The starting design is an antibody Fv modelled against a thioesterase from Rhodobacterales, with its heavy chain (HC) making most of the contacts and its light chain (LC) helping. All structures and outcomes here are predicted, not measured.

Target sequence: MRQVPTVKQDYLYFEELKTRWRDSDVYGHMNNAVFYEYADTIVNSWLINKGSLNVPSSKTVGLVVETRCTYFSELKFPDLVTAGLKLNKLGNSSVHYEIGLFSNFEEKTAARISFIHVFVDVKTRKPKKIPSKLLEPLKSLMKD

Starting design: VH: EVKLQESGGGLVQPGGSLKLSCATSGFSVNIDYIYWVRQTPEKRLEWVAYIAPNGGAPYYPDTVKGRFTISRDNAKNTLYLQMSRLKSEDTAMYYCARAQVGRIIVYWGQGTTVTVSS VL: DIVLTQSPSSLSASLGDTITITCHASQNIEDLLSWYQQKPGNIPKLLIYKASMLYTGVPSRFSGSGSGTGFTLTISSLQPEDIATYYCQQSYGNTTTFGGGTKLEIK

A model of the two together, with the target as the first chain:
Amino acid sequence: MRQVPTVKQDYLYFEELKTRWRDSDVYGHMNNAVFYEYADTIVNSWLINKGSLNVPSSKTVGLVVETRCTYFSELKFPDLVTAGLKLNKLGNSSVHYEIGLFSNFEEKTAARISFIHVFVDVKTRKPKKIPSKLLEPLKSLMKD
Amino acid sequence: EVKLQESGGGLVQPGGSLKLSCATSGFSVNIDYIYWVRQTPEKRLEWVAYIAPNGGAPYYPDTVKGRFTISRDNAKNTLYLQMSRLKSEDTAMYYCARAQVGRIIVYWGQGTTVTVSS
Amino acid sequence: DIVLTQSPSSLSASLGDTITITCHASQNIEDLLSWYQQKPGNIPKLLIYKASMLYTGVPSRFSGSGSGTGFTLTISSLQPEDIATYYCQQSYGNTTTFGGGTKLEIK
Repeated sequence: MRQVPTVKQDYLYFEELKTRWRDSDVYGHMNNAVFYEYADTIVNSWLINKGSLNVPSSKTVGLVVETRCTYFSELKFPDLVTAGLKLNKLGNSSVHYEIGLFSNFEEKTAARISFIHVFVDVKTRKPKKIPSKLLEPLKSLMKD
Repeated sequence: EVKLQESGGGLVQPGGSLKLSCATSGFSVNIDYIYWVRQTPEKRLEWVAYIAPNGGAPYYPDTVKGRFTISRDNAKNTLYLQMSRLKSEDTAMYYCARAQVGRIIVYWGQGTTVTVSS
Repeated sequence: DIVLTQSPSSLSASLGDTITITCHASQNIEDLLSWYQQKPGNIPKLLIYKASMLYTGVPSRFSGSGSGTGFTLTISSLQPEDIATYYCQQSYGNTTTFGGGTKLEIK
């Protein structure tokens, strides 16, 4: 089942991303690996700024277990890129983020990225419940 | 369709206060940078405030810092500019403006006039 | 603050002319310069962003160039509807400033 482009109003947290010449191929088209780097950047930025992820000695960490990207249009250097963030699903130990990438002033996504964290014990690497301090911030990334 | 409409301008004495409103539609006020920009009688354009997305911090030039406060009400899709200790040099047409990525202003409201005079 | 100096402050030209307006920044602003057109009695409209990118719906007779500290707006084949004041604007760093404007009149 193919996804369709989303719009800026579908997302709840936004950051601007800089494009770089080295991130593109010889024709100026963005390297696919860069999109995953952008997704990782906005998720980690949100965790630091809104999710209180700033304790190095935390006993619970989120590990990326799955990332998928659906492309609708090109991103090119030197496009201005906006990343939007929302949650698709909030499980007991898993968080299913969605990142939308927007080119320049376009209102429709150029790409949609599914990005899944599973929270684990730092020492054992076994799944753990999402830290309770994160639950209300994470719910703020969900639309009804 | 993106629209911005200012209101709340008028005549006020020096030292007075006014609160401007900017009603918006066609976008969420939380997703982009929103500006207040004024145009003086001499036709100069000056930014006087902006607020970042995601509930981000406001920014002001030194000429109005401490006197003006930008805020937003996401539920009402409305921006505000609270102006205090107004001076004659604050006389201008005040625009609400939507800036997108790179803080590039793409949409302008129609403006509301503020006149500071005895 | 980053100062933008526009030149000339006013300009009178004939229909069909090609004209240029310059904007000089007091420091390097990369390509983060925009151009706006304000027709008499109207609100400003975006023409050009990132120094040279044409905004949607703007006629191709408008073009922009430059980077760093020196920028140029060019209008070719001047039309009656181009009577306006033109402003440059920078969005580098945490501040936003505008040039002083260039008033264009048609002889």

Numbering is sequential along each chain, and binder residues are marked HC or LC. Target loop residue Phe105 is surrounded by HC Gln100, Val101, Ile104 and Val106 and by LC Tyr49 and Tyr55. HC Ile31 and Asn54 rest against target strand residue Phe14, while HC Arg98 pairs with target Glu107.

## Step 1: HC 32

Q: Should I prioritize HC Asp32 to Asn?

A: No, predicted binding falls. This CDR-H1 aspartate only grazes target Lys8, and the variant cannot be placed reliably. Losing a negative charge near the lysine may be the cost.

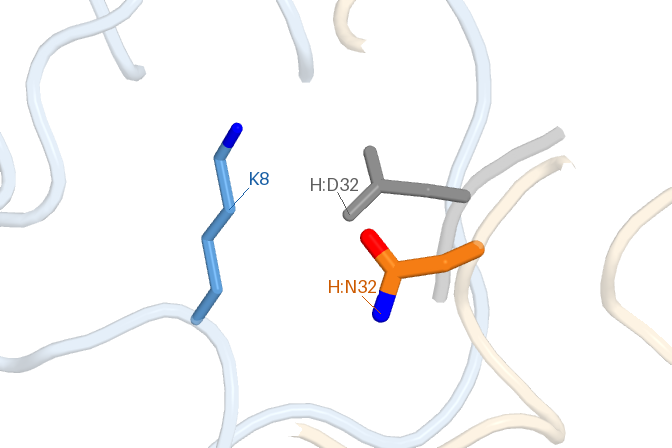
HC Asp32 to Asn beside target Lys8, with the old side chain gray, the new one orange and the target blue. Only one of the repeated predictions is pictured each time, with dashes for its possible hydrogen bonds; the text follows the consensus of the predictions, so the two can differ.

## Step 2: LC 49

Q: Would LC Tyr49 to Lys move this binder forward or backward?

A: Far backward, by prediction. The framework tyrosine lies against target Phe105, and with lysine no dependable binding mode emerges. A charge probably suits this nonpolar spot poorly.

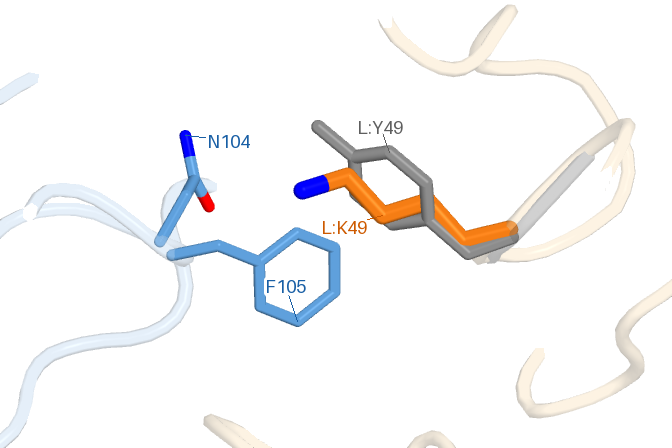
LC Tyr49 to Lys, overlaid on the earlier pose, with target Asn104 and Phe105.

## Step 3: HC 102 and LC 55

Q: Do HC Gly102 to Gln and LC Tyr55 to Thr give better affinity than the working design has?

A: No, predicted affinity is about equal, so neither stays. The CDR-H3 glutamine keeps a backbone hydrogen bond to target Glu16 and reaches target Leu80, while threonine gives up the contact with target Phe105. Elsewhere, HC Tyr107 bonds to target Glu107, and HC Val101 leaves target Asn104. Gains and losses may cancel.

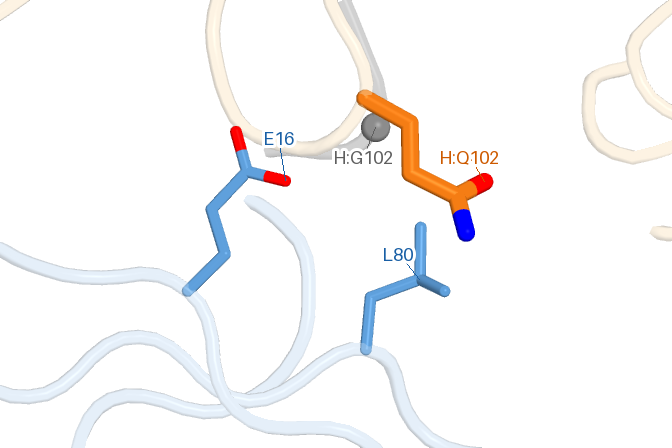
HC Gly102 to Gln with target Glu16 and Leu80.

## Step 4: HC 27 and 102

Q: After HC Phe27 to Leu and HC Gly102 to Tyr, how well does the design bind?

A: Less well, the prediction suggests. Beforehand, the phenylalanine brushes target Gln9 and the glycine backbone bonds to target Glu16. The variant's placement is uncertain, so contacts cannot show which replacement hurts.

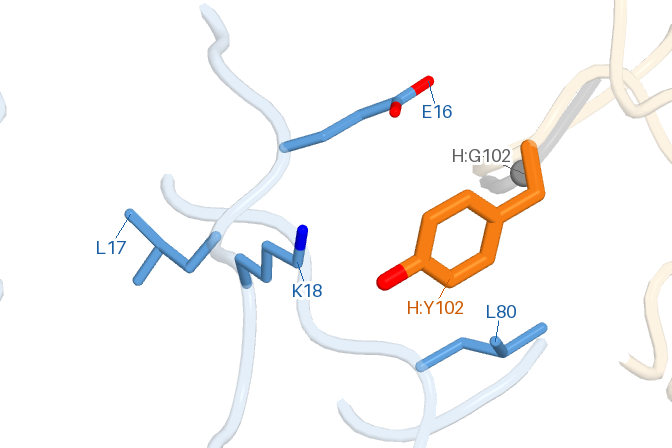
HC Gly102 to Tyr with target Glu16, Leu17, Lys18 and Leu80.

## Step 5: HC 33 and 98

Q: With HC Tyr33 to Val and HC Arg98 to Lys, would binding benefit or suffer?

A: It is expected to suffer greatly, with no trustworthy pose. The tyrosine hardly meets target Glu16, whereas the arginine forms a salt bridge with target Glu107. Lysine keeps the charge but may lack the reach, though the lost ring could also matter.

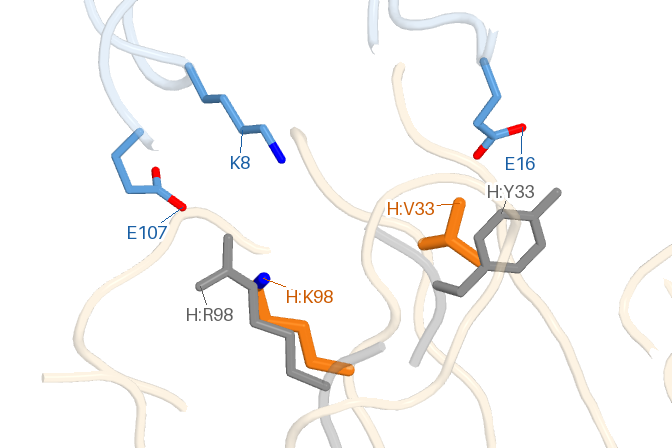
HC Arg98 to Lys and Tyr33 to Val with target Lys8, Glu16 and Glu107.

## Step 6: HC 26 and LC 49

Q: Does a variant with HC Gly26 to Ser and LC Tyr49 to Phe bind less or more avidly?

A: About equally, as modelled, so neither is kept. A faint touch on target Gln9 becomes a backbone hydrogen bond from serine, and HC Ile31 meets that residue too. The phenylalanine holds target Phe105 and adds target Leu80 and Asn104, suggesting that the ring matters more than its hydroxyl.

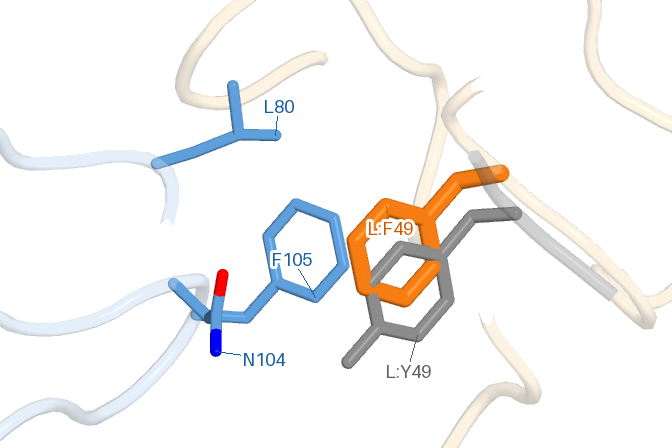
LC Tyr49 to Phe with target Leu80, Asn104 and Phe105.

## Step 7: HC 100

Q: Does HC Gln100 to Met deserve priority?

A: Yes, predicted binding rises, and it joins the working design. Methionine loses glutamine's hydrogen bond to target Glu107 but stays against target Phe105, whose ring plausibly prefers a nonpolar neighbour. HC Asp32 also gains a salt bridge with target Lys8.

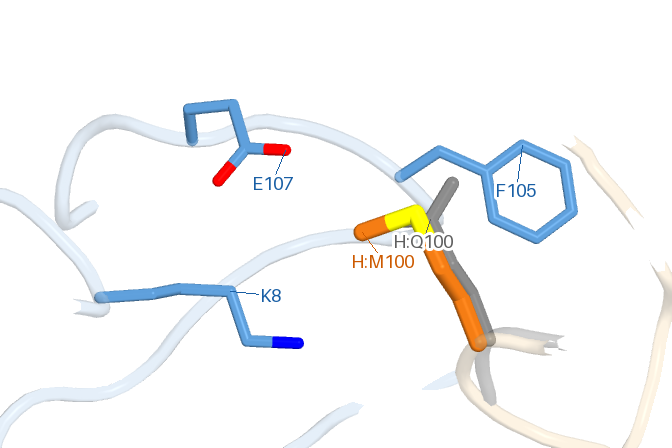
HC Gln100 to Met with target Lys8, Phe105 and Glu107.

## Step 8: HC 98 and 106

Q: Would HC Arg98 to Pro with HC Val106 to Ile be an advance or a setback?

A: A large predicted setback, leaving no convincing pose. The original residues contact target Glu107 and Phe105 respectively. Proline cannot form the salt bridge and may distort CDR-H3, but the bulkier isoleucine could share the blame.

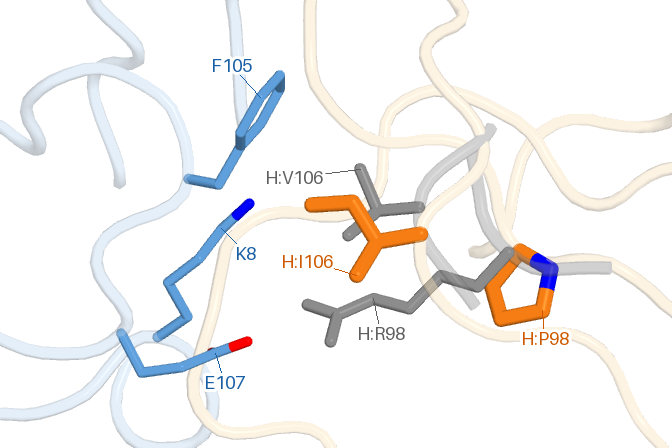
HC Arg98 to Pro and Val106 to Ile, overlaid on the earlier pose, with target Lys8, Phe105 and Glu107.

## Step 9: HC 31 and LC 53

Q: Do HC Ile31 to Ser and LC Met53 to Arg give better affinity than the working design has?

A: Yes, computed affinity is better, and both carry forward. Serine keeps contact with target Phe14 but releases target Lys8. Where methionine had no lasting contact, the CDR-L2 arginine leans on target Pro78 and hydrogen-bonds to its backbone. HC Asn30 also bonds to the backbone of target Leu12. Either replacement could be responsible.

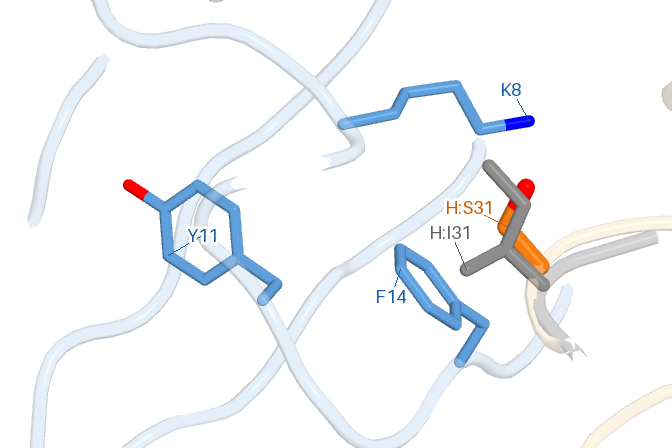
HC Ile31 to Ser with target Lys8, Tyr11 and Phe14.

## Step 10: HC 55 and 102

Q: After HC Gly55 to Asp and HC Gly102 to Gln, how well does the design bind?

A: Better, the prediction suggests, and both are kept. Aspartate gives an idle CDR-H2 position a salt bridge with target Lys50. Glutamine again adds target Leu80 to its backbone bond, as HC Val101 leaves target Asn104. Both new contacts may contribute.

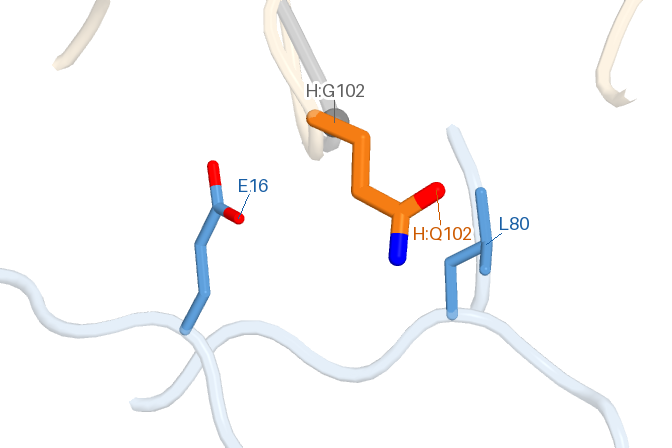
HC Gly102 to Gln with target Glu16 and Leu80.

## Step 11: HC 100 and 101

Q: With HC Met100 to Ser and HC Val101 to Ser, would binding benefit or suffer?

A: It is expected to suffer greatly. HC Ser100 still touches target Phe105, but HC Ser101 loses that ring, keeping only target Glu16 and Leu80. HC Gln102 also slips off target Leu80. Two small polar side chains probably cover this hydrophobic patch poorly.

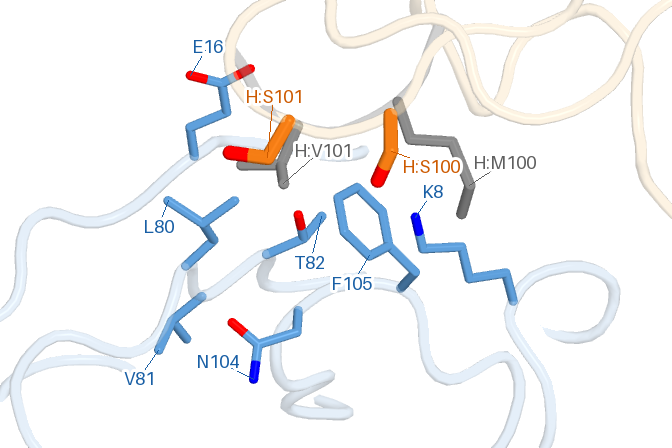
HC Met100 to Ser and Val101 to Ser with target residues including Glu16, Leu80 and Phe105.

## Step 12: HC 32

Q: Does the HC Asp32 to Phe variant bind less or more avidly?

A: Far less, as modelled, and its position is unresolved. Phenylalanine cannot replace the salt bridge to target Lys8. Since neutral asparagine also fares worse, the negative charge appears to matter.

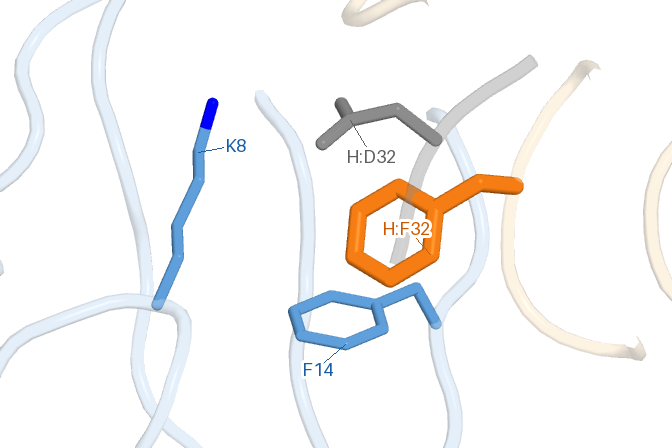
HC Asp32 to Phe with target Lys8 and Phe14.

## Step 13: HC 53 and LC 95

Q: Should I prioritize HC Pro53 to Arg with LC Thr95 to Ser?

A: There is no particular reason, as predicted binding is about unchanged, and neither stays. Unlike proline, arginine reaches target Phe14 and forms a salt bridge with target Glu16, while the HC Asn54 backbone bonds to target Lys50. LC position 95 makes no stable contact either way. The added contacts do not explain the flat result.

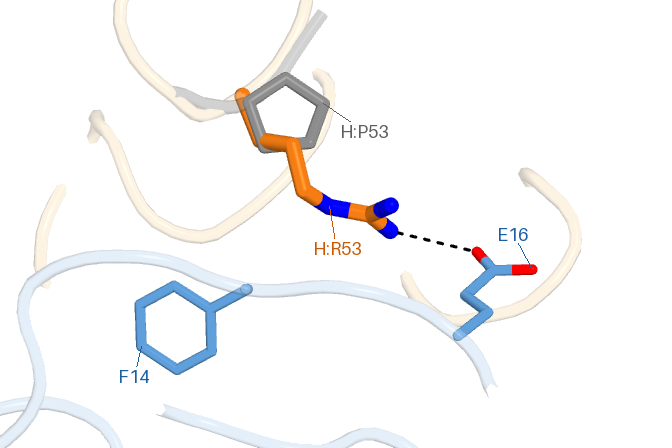
HC Pro53 to Arg with target Phe14 and Glu16.

## Step 14: HC 102 and 104

Q: Would HC Gln102 to Gly with HC Ile104 to Val move the binder forward or backward?

A: Backward, by prediction. Glycine keeps the backbone bond to target Glu16 but loses target Leu80. The smaller valine still meets target Phe105, and HC Val101 regains target Asn104. Thinner packing at either replaced position could explain the decline.

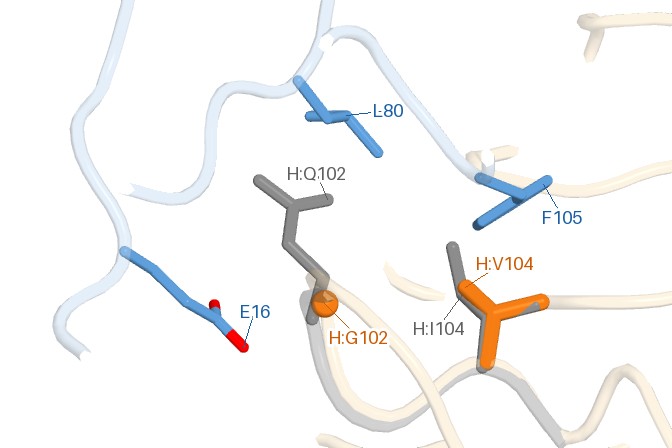
HC Gln102 to Gly and Ile104 to Val with target Glu16, Leu80 and Phe105.

## Step 15: HC 53

Q: Does HC Pro53 to Arg alone give better affinity?

A: No, computed affinity is about equal, so proline stays. The contacts of step 13 return, plus a hydrogen bond to the backbone of target Phe14. The cost of desolvating and ordering arginine may offset them.

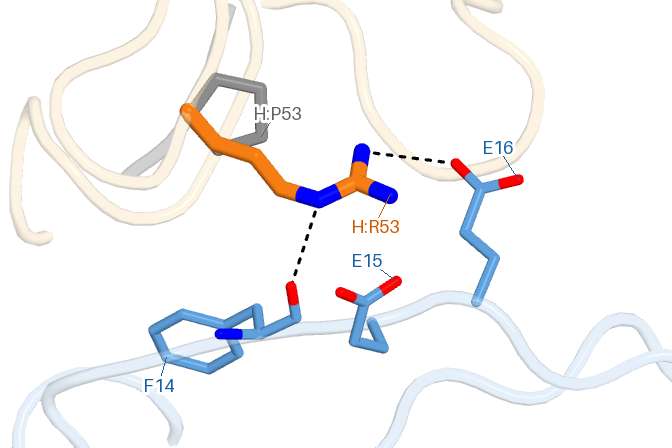
HC Pro53 to Arg with target Phe14, Glu15 and Glu16.

## What the target wants

The best design, predicted to bind far better than the start, carries HC Ile31 to Ser, Gly55 to Asp, Gln100 to Met and Gly102 to Gln, plus LC Met53 to Arg.

Final design: VH: EVKLQESGGGLVQPGGSLKLSCATSGFSVNSDYIYWVRQTPEKRLEWVAYIAPNDGAPYYPDTVKGRFTISRDNAKNTLYLQMSRLKSEDTAMYYCARAMVQRIIVYWGQGTTVTVSS VL: DIVLTQSPSSLSASLGDTITITCHASQNIEDLLSWYQQKPGNIPKLLIYKASRLYTGVPSRFSGSGSGTGFTLTISSLQPEDIATYYCQQSYGNTTTFGGGTKLEIK

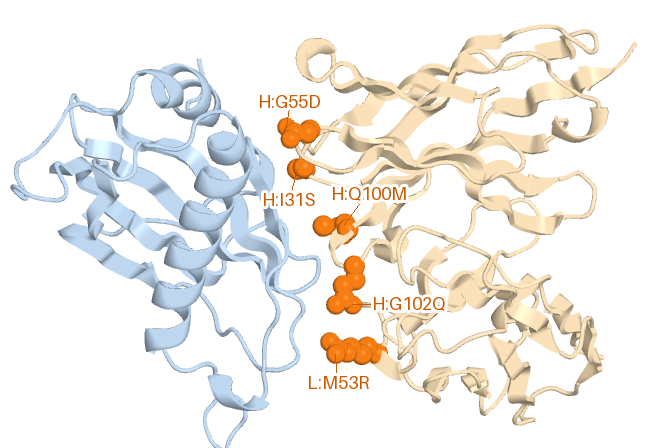
The final complex, with the target pale blue, the binder pale orange and side chains that differ from the start as orange spheres.

The predictions favor a nonpolar cradle around target Phe105 and Leu80, built from HC Met100, Val101, Ile104 and Val106 and aromatic rings at LC 49 and 55. Around it they favor matched charges: HC Asp32 with target Lys8, HC Arg98 with target Glu107, and HC Asp55 with target Lys50. The support for HC Ser31, Asp55 and Gln102 and for LC Arg53 comes only from paired replacements.

They disfavor a neutral residue at HC 32, lysine at LC 49, serines at both HC 100 and 101, and combinations that remove HC Arg98. Extra contacts alone, as with HC Arg53, need not improve predicted binding.